Scientist: The site on Pput_1301, a UPF0260 protein from Pseudomonas putida, mixes arginines and acidic residues with exposed hydrophobic side chains. How does an antibody Fv suit all of them at once?

The target: MIAENAPFWRRKTLEQLSQQEWESLCDGCGLCCLQKLEDEDDNSVYYTRIACKLLDLDTCQCSDYPNRFAHVPDCIQLTPGKADQFKWLPSTCGYRLVSEGKDLPAWHHLVCGDRQQVHEQRISQSGRMLSEHDVHEDDWEDHLIFRAS

The starting heavy and light chains: VH: EVQLQESGPSLVKPSQTLSLTCSVTGDSVTSDAWSWIRKFPGNKLEYMGYISFSGHIRYHPSLKSRISITRDTSKNQHYLQLSSVTTEDTATYYCANYLPEYWGEGTLVTVSA VL: DIVLTQSPATLSVTPGDSVSLSCRASQSVYNFLHWYQQKSHESPRLLIKYTSELESGIPSRFSGSGSGTDFTLSINSVETEDFGMYFCQQDYSPIYTFGGGTKLEIK

The two are predicted to dock like this:
Amino acid sequence: MIAENAPFWRRKTLEQLSQQEWESLCDGCGLCCLQKLEDEDDNSVYYTRIACKLLDLDTCQCSDYPNRFAHVPDCIQLTPGKADQFKWLPSTCGYRLVSEGKDLPAWHHLVCGDRQQVHEQRISQSGRMLSEHDVHEDDWEDHLIFRAS
Amino acid sequence: EVQLQESGPSLVKPSQTLSLTCSVTGDSVTSDAWSWIRKFPGNKLEYMGYISFSGHIRYHPSLKSRISITRDTSKNQHYLQLSSVTTEDTATYYCANYLPEYWGEGTLVTVSA
Amino acid sequence: DIVLTQSPATLSVTPGDSVSLSCRASQSVYNFLHWYQQKSHESPRLLIKYTSELESGIPSRFSGSGSGTDFTLSINSVETEDFGMYFCQQDYSPIYTFGGGTKLEIK
Repeated sequence: MIAENAPFWRRKTLEQLSQQEWESLCDGCGLCCLQKLEDEDDNSVYYTRIACKLLDLDTCQCSDYPNRFAHVPDCIQLTPGKADQFKWLPSTCGYRLVSEGKDLPAWHHLVCGDRQQVHEQRISQSGRMLSEHDVHEDDWEDHLIFRAS
Repeated sequence: EVQLQESGPSLVKPSQTLSLTCSVTGDSVTSDAWSWIRKFPGNKLEYMGYISFSGHIRYHPSLKSRISITRDTSKNQHYLQLSSVTTEDTATYYCANYLPEYWGEGTLVTVSA
Repeated sequence: DIVLTQSPATLSVTPGDSVSLSCRASQSVYNFLHWYQQKSHESPRLLIKYTSELESGIPSRFSGSGSGTDFTLSINSVETEDFGMYFCQQDYSPIYTFGGGTKLEIK
């Protein structure tokens, strides 16, 4: 049976996704734009509440997504071929979930049709972040919020 | 549900070390940052310090020469030691997570001769 | 140290009144300001976190607002169970601090 009514992320491999389909996997949580600290002793990675200078702290959207690499050269570009880097993404991230063969959660806009649910369900840190412009890098360790898996 | 319970002496003599234990149930001691807060007579609250997720420690500057906060993951407990106490350390001592969201019931510690 | 100044020190009201409690920070704490209630013989209870987020299980008559240095806790139609101490607290700087408190008492 051809599952034409099945969502594209169940039907297609990552390599088969159009650019539009690929970009739509982003839930808009903004967590990947938070600054992270690595413990030198055991390589644990901790998320901070300190956001990239381009991130809008209320909408959790990059303020200049098309030109982000010009402003932030180290900004990671997520592509289907970089699956080994998806383990650093939050466990709720659409790119990580689909790369692991998992379904998208009920609050994901592709499932529910509402882009605000990621914020209303407190998946994002909307309203709980600080811009890296406002916090000296030496102070970032005072702003830890959770440990990456 | 997370529950916190303080234990330790209610009376300590001046110059001795105050030692308190916080027992955590319903969560792992490594899943949060853990703190000690005290309330003086007159309703003044003081955040004494915390131990973070990674084990890093921050102390109130006025206490940093006398305070130690530690944890024991095998017992799911965290501890407060406050050395060289005076009568000005008389307070109700609470353990809590770092924010805090969860508070213990508190234990009154009186410092007197 | 970030100093949090709460006003008034005491607020006497009749049940059914609506009230606002003020907390002013000596420097910006952005949205990292929280409110606690402490009734006689009880531990403090978190009411509101991050300025305006109502904690689960807290009645909707409580609300918070403000930003930066000026913050307000509002209670719409005070009930007899609401009398007690109210504290603001900041977790922007690791020397986390509490305000001096506002006592809400029956008139």

Colleague: Nothing here has been made or assayed, so all structures and outcomes are predictions. Numbering is sequential along each chain, and antibody residues are labelled heavy or light. Initially the light chain faces the target's Arg49, Arg122, Arg128 and Leu130, while heavy CDR-H2 meets Tyr46, Glu141, Asp142 and Ile145. Each step is compared with the baseline, the best design so far.

Scientist: Where does light N31L + light E53D stand against the starting design?

Colleague: Far behind in predicted binding. Light Asn31 grazes the target's Gly127, and light Glu53 forms salt bridges with Arg122 and Arg128. Leucine removes a polar group and aspartate shortens the acid's reach, but the variant has no reliable pose to show which matters.

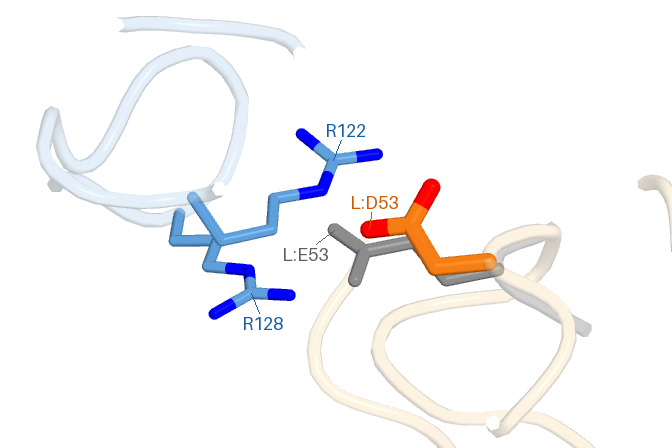
Light E53D near target Arg122 and Arg128, with the old side chain gray, the new one orange and target residues blue. The close-ups each come from a single predicted structure, whose polar contacts are dashed; the text follows the consensus of the predictions, so the two can differ.

Scientist: I'm worried heavy S54Y + light Y30F might wreck binding. Should I be?

Colleague: No, predicted binding hardly moves. Heavy Tyr54 keeps the serine's contact with target Tyr46 and adds Leu144, while heavy Phe53 gains Phe146. Light Phe30 lies against Leu130 and Asp134 as the tyrosine does, so that hydroxyl seems dispensable. The baseline stays.

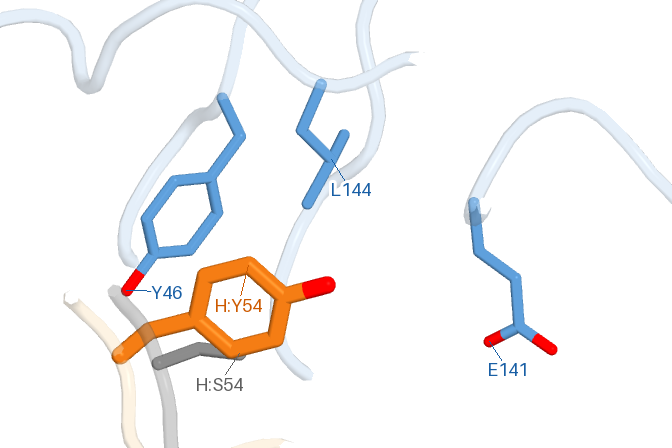
Heavy S54Y with target Tyr46, Glu141 and Leu144.

Scientist: Tell me plainly whether light E53R + light Y92S helps or harms.

Colleague: It harms predicted binding badly. Light Arg53 would bring positive charge toward target Arg122 and Arg128, and light Ser92 lacks the ring that covers Leu130. Either could be responsible, since no dependable complex emerges.

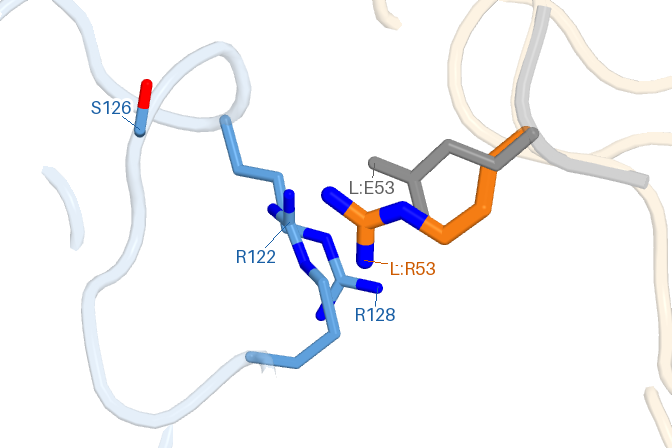
Light E53R, overlaid on the baseline pose, with target Arg122, Ser126 and Arg128.

Scientist: Does light Y30F + light Y50A + light D91S hurt?

Colleague: Yes, severely in the prediction, and the pose becomes uncertain. Light Tyr50 rests against target Arg128, and light Asp91 pairs with Arg49. Since Y30F is tolerated in the earlier pair, suspicion falls on losing that ring, that acid or both.

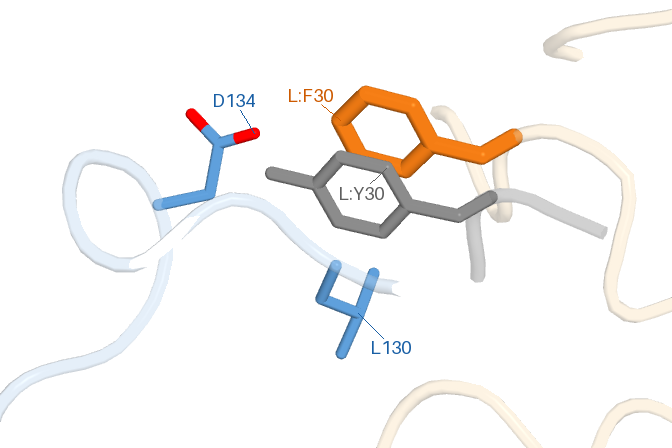
Light Y30F with target Leu130 and Asp134.

Scientist: Does heavy R58E + light Y92F retain, exceed or fall short of the baseline's binding?

Colleague: It is predicted to fall far short, with no convincing placement. Heavy Arg58 forms salt bridges with target Glu141 and Asp142, which a glutamate would probably repel. Light Phe92 keeps the ring that meets Leu130 and looks milder, though it isn't tried alone.

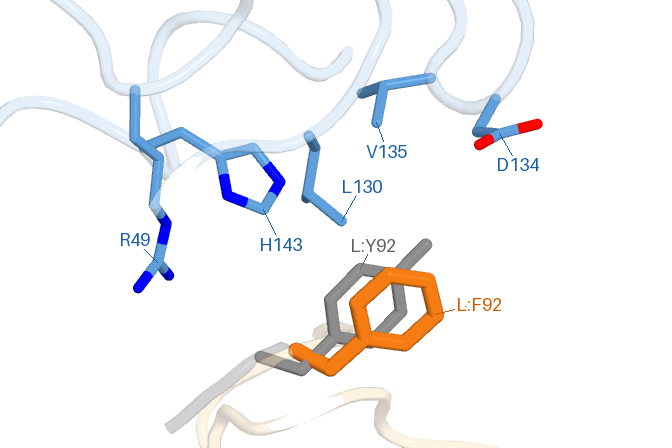
Light Y92F with target Arg49, Leu130, Asp134, Val135 and His143.

Scientist: Where does heavy F53I + light P94L + light Y96R stand?

Colleague: Behind the baseline, as modelled. Heavy Phe53 touches target Ile145, light Pro94 sits against Asp142, and light Tyr96 just brushes that aspartate. The pose shifts and none of the replacements holds a steady contact, so even an arginine introduced near an acid finds no partner.

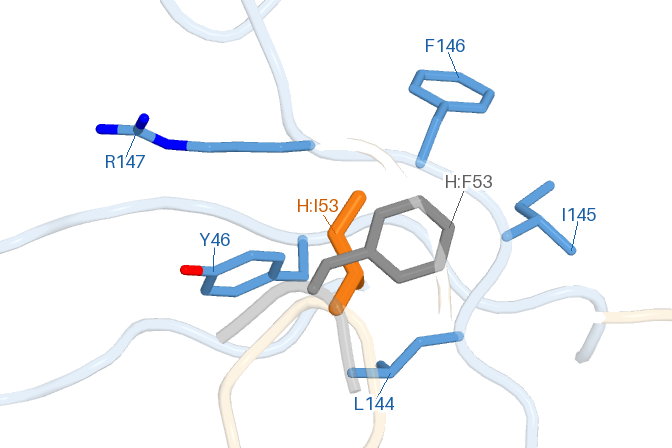
Heavy F53I with target Tyr46, Leu144, Ile145, Phe146 and Arg147.

Scientist: Should I worry about heavy R58L + light Y30M + light F32Y?

Colleague: Yes, binding is predicted to worsen greatly. Heavy Leu58 cannot form the arginine's salt bridges, and light Met30 gives up a ring beside target Leu130. Light Phe32 nestles among Arg49, Arg128, Met129 and Leu130, where an added hydroxyl may not fit. Without a trustworthy pose, these remain guesses.

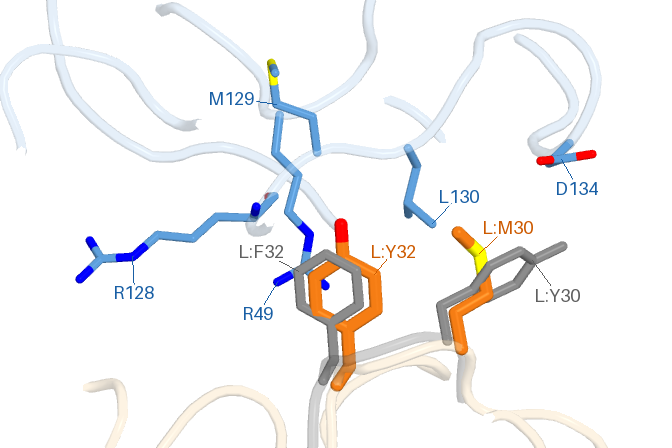
Light F32Y + light Y30M, overlaid on the baseline pose, with target Arg49, Arg128, Met129, Leu130 and Asp134.

Scientist: Does light Y30N + light D91N help or harm?

Colleague: Neither, really, by prediction, so we keep the starting design. Light Asn30 retains target Leu130 but loses Asp134. Light Asn91 keeps its backbone hydrogen bond to Arg49 but loses the salt bridge. Possibly compensating, heavy Tyr50 gains a hydrogen bond to Asp142, and heavy Phe53 reaches Tyr46 and Phe146.

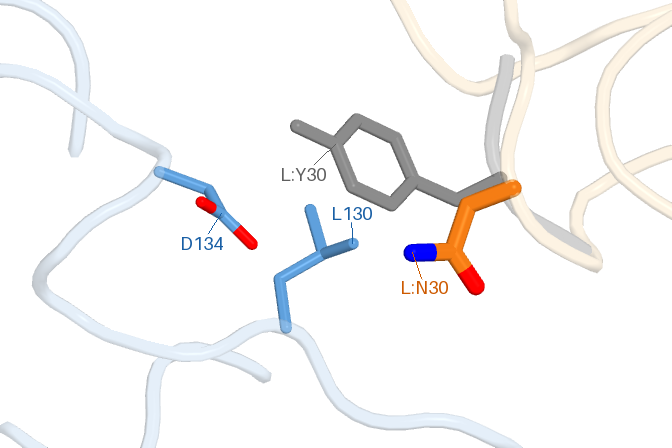
Light Y30N with target Leu130 and Asp134.

Scientist: Does heavy S52Y + light Y30R hurt?

Colleague: No, it helps predicted binding and becomes the baseline. Heavy Ser52 has no steady contact, whereas the tyrosine lies against target Asp142 and Leu144 and hydrogen-bonds to the Asp142 backbone. Light Arg30 trades contacts with Leu130 and Asp134 for a hydrogen bond to the Met129 backbone. Heavy His56 also bonds to Asp142, though light Glu53 loses its bridge to Arg122. Both longer side chains reach the target's main chain, so they may share the credit.

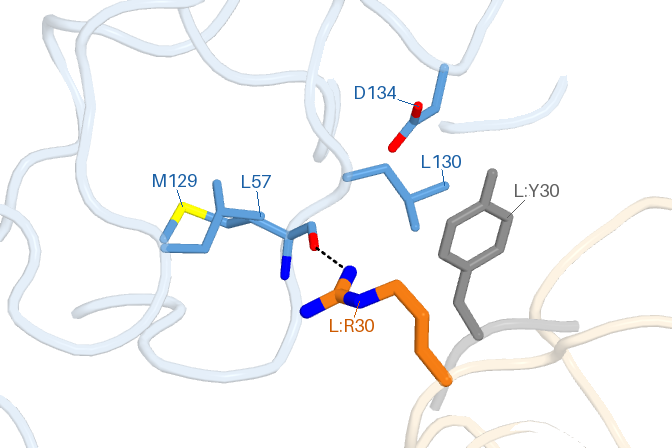
Light Y30R with target Leu57, Met129, Leu130 and Asp134.

Scientist: Does heavy S54T + light K49V + light Y50H retain, exceed or fall short of that?

Colleague: It falls far short in the prediction. Heavy Thr54 loses target Tyr46 and only skims Leu144, and heavy His56 loses its bond to Asp142. Light His50 still meets Arg128, with a smaller ring. Replacing light Lys49 removes a positive charge near Arg128, but any relief seems outweighed.

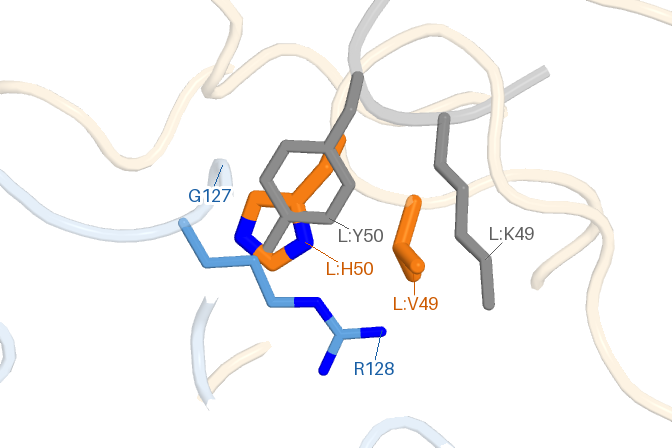
Light Y50H + light K49V with target Gly127 and Arg128.

Scientist: Where does heavy Y98M + light E53W stand?

Colleague: Ahead in predicted binding, and both mutations carry forward. Light Trp53 replaces the salt bridge to target Arg128 with contacts to both Arg122 and Arg128, plausibly because a broad, electron-rich ring suits arginine. Light Lys49 no longer sits near Arg128, and heavy His56 gains a hydrogen bond to Glu141. Heavy Met98 loses the tyrosine's faint touch on Arg49, leaving its contribution unclear.

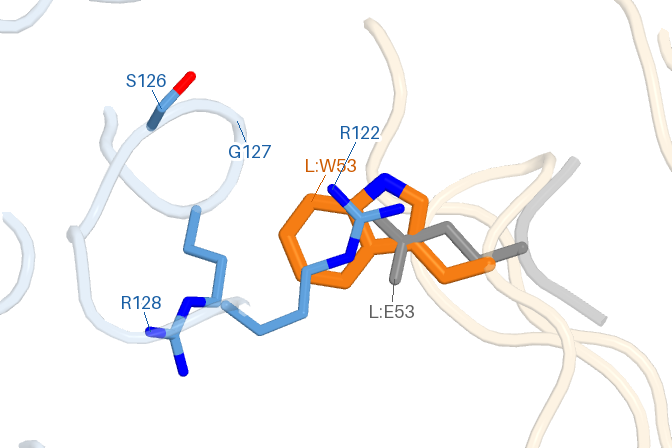
Light E53W with target Arg122, Ser126, Gly127 and Arg128.

Scientist: Might light Y50H + light D91N + light Y92E wreck binding?

Colleague: Yes, a steep decline is expected, and no credible pose forms. The mutations shrink the ring against target Arg128, neutralize the partner of Arg49 and put an acid by hydrophobic Leu130. D91N is tolerated in an earlier pair, which makes the two lost tyrosines likelier causes.

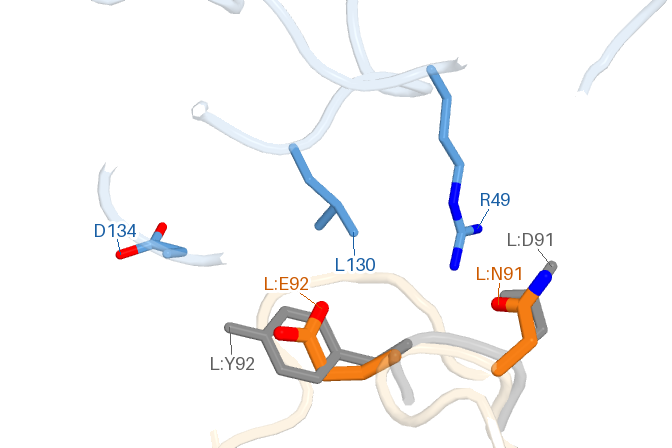
Light D91N + light Y92E, overlaid on the baseline pose, with target Arg49, Leu130 and Asp134.

Scientist: Plainly, does heavy Y50K + heavy F53L + heavy S54N help or harm?

Colleague: It helps, according to the prediction, and is the new baseline. Heavy Leu53 keeps the contacts phenylalanine now has with target Tyr46, Leu144, Ile145 and Phe146, so this patch apparently needs no ring. Heavy Asn54 adds Leu144 to Tyr46, and heavy Met98 reaches Ile145. Broader packing may outweigh two lost hydrogen bonds, from the heavy 53 backbone to Arg147 and from heavy His56 to Glu141. Heavy 50 has no steady contact before or after.

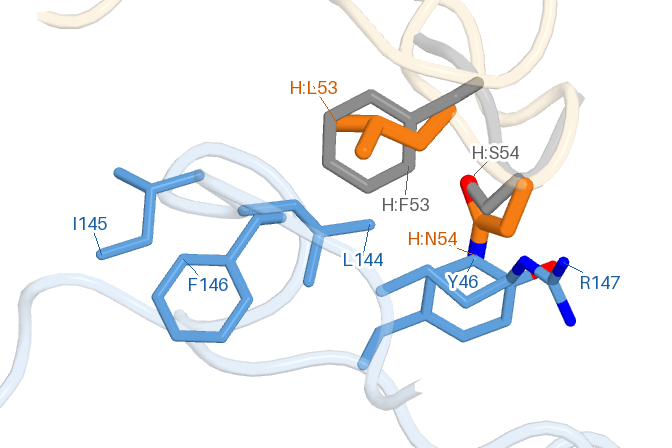
Heavy F53L + heavy S54N with target Tyr46, Leu144, Ile145, Phe146 and Arg147.

Scientist: Does heavy Y52G + light F32G + light S93I hurt?

Colleague: Yes, predicted binding drops sharply and the placement is unresolved. The glycines strip away one ring at target Asp142 and Leu144 and another at Arg128, Met129 and Leu130, probably leaving gaps. Light Ile93 adds bulk where serine only grazes Arg49.

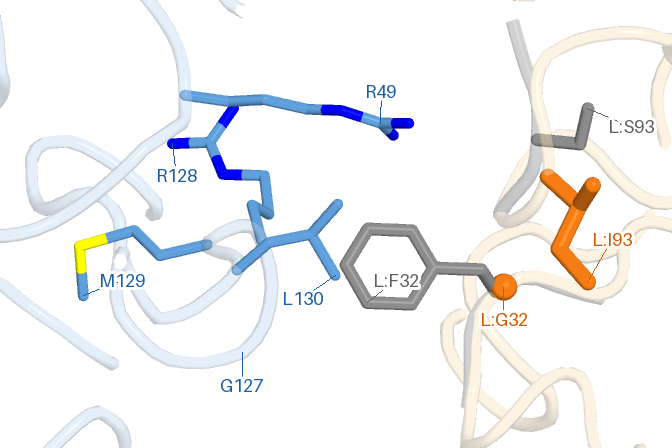
Light F32G + light S93I, overlaid on the baseline pose, with target Arg49, Gly127, Arg128, Met129 and Leu130.

Scientist: Does light Y50D + light D91E + light P94R retain, exceed or fall short of the baseline?

Colleague: It falls short, as computed, despite new salt bridges. Light Asp50 pairs with target Arg122 and Arg128, light Glu91 switches its bridge from Arg49 to Arg128, and light Arg94 pairs with Asp139 and Asp142. However, light 94 loses His143 and light Trp53 loses Arg128. Charges are costly to pull from water and may not repay the lost packing.

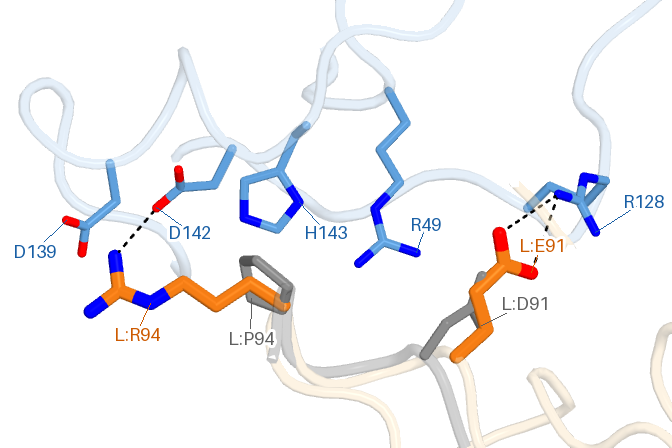
Light P94R + light D91E with target Arg49, Arg128, Asp139, Asp142 and His143.

Scientist: Where does heavy Y52H + light F32K + light W53Y stand?

Colleague: Far behind in predicted binding. Heavy His52 keeps contact with target Asp142 but loses the hydrogen bond and Leu144. Light Tyr53 only brushes Arg122, Ser126 and Gly127. Light Lys32 bonds to the Met129 backbone and still meets Leu130 and Arg128, perhaps uncomfortably given its charge. Light Arg30 swaps its Met129 bond for a bridge to Asp134, and light Tyr92 loses its backbone bond to Arg49.

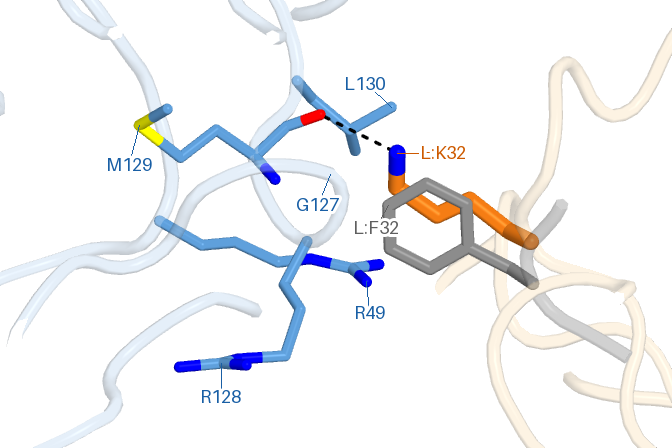
Light F32K with target Arg49, Gly127, Arg128, Met129 and Leu130.

Scientist: Which design is best overall?

Colleague: The one carrying heavy Y50K + S52Y + F53L + S54N + Y98M and light Y30R + E53W. Its modelled interface is confident, and its predicted binding far exceeds the start's.

Its sequences: VH: EVQLQESGPSLVKPSQTLSLTCSVTGDSVTSDAWSWIRKFPGNKLEYMGKIYLNGHIRYHPSLKSRISITRDTSKNQHYLQLSSVTTEDTATYYCANMLPEYWGEGTLVTVSA VL: DIVLTQSPATLSVTPGDSVSLSCRASQSVRNFLHWYQQKSHESPRLLIKYTSWLESGIPSRFSGSGSGTDFTLSINSVETEDFGMYFCQQDYSPIYTFGGGTKLEIK

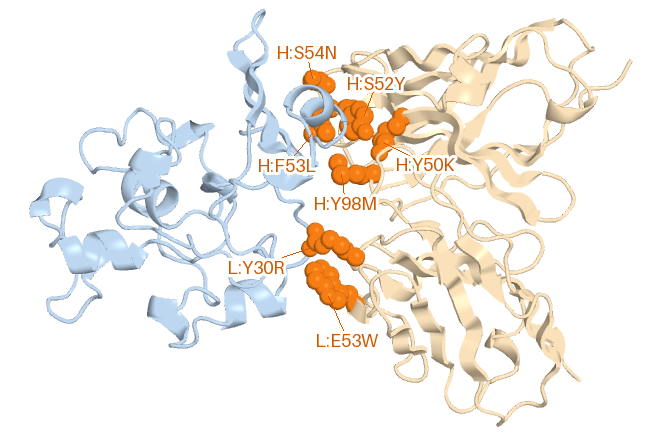
The final complex, with the target pale blue, the binder pale orange and side chains differing from the start as orange spheres.

Scientist: So what does this target want from a binder?

Colleague: Mutations come in groups, so individual preferences are inferred. On the light chain, the predictions favor aromatics: Phe32, Tyr50 and Trp53 around target Arg128, and Tyr92 against Leu130. Light Asp91 suits Arg49, although asparagine can be tolerated, and light Pro94 fits against Asp142 and His143. Light 30 is permissive, with arginine able to reach the Met129 backbone.

On the heavy chain, they favor Tyr52, His56 and Arg58 around target Asp142, with Leu53, Asn54 and Met98 covering the hydrophobic patch of Tyr46, Leu144, Ile145 and Phe146. They disfavor removing the positive charge at heavy 58, shrinking the rings at heavy 52 or light 32, 50 and 53, putting positive charge against Arg128, and trading close packing for extra salt bridges.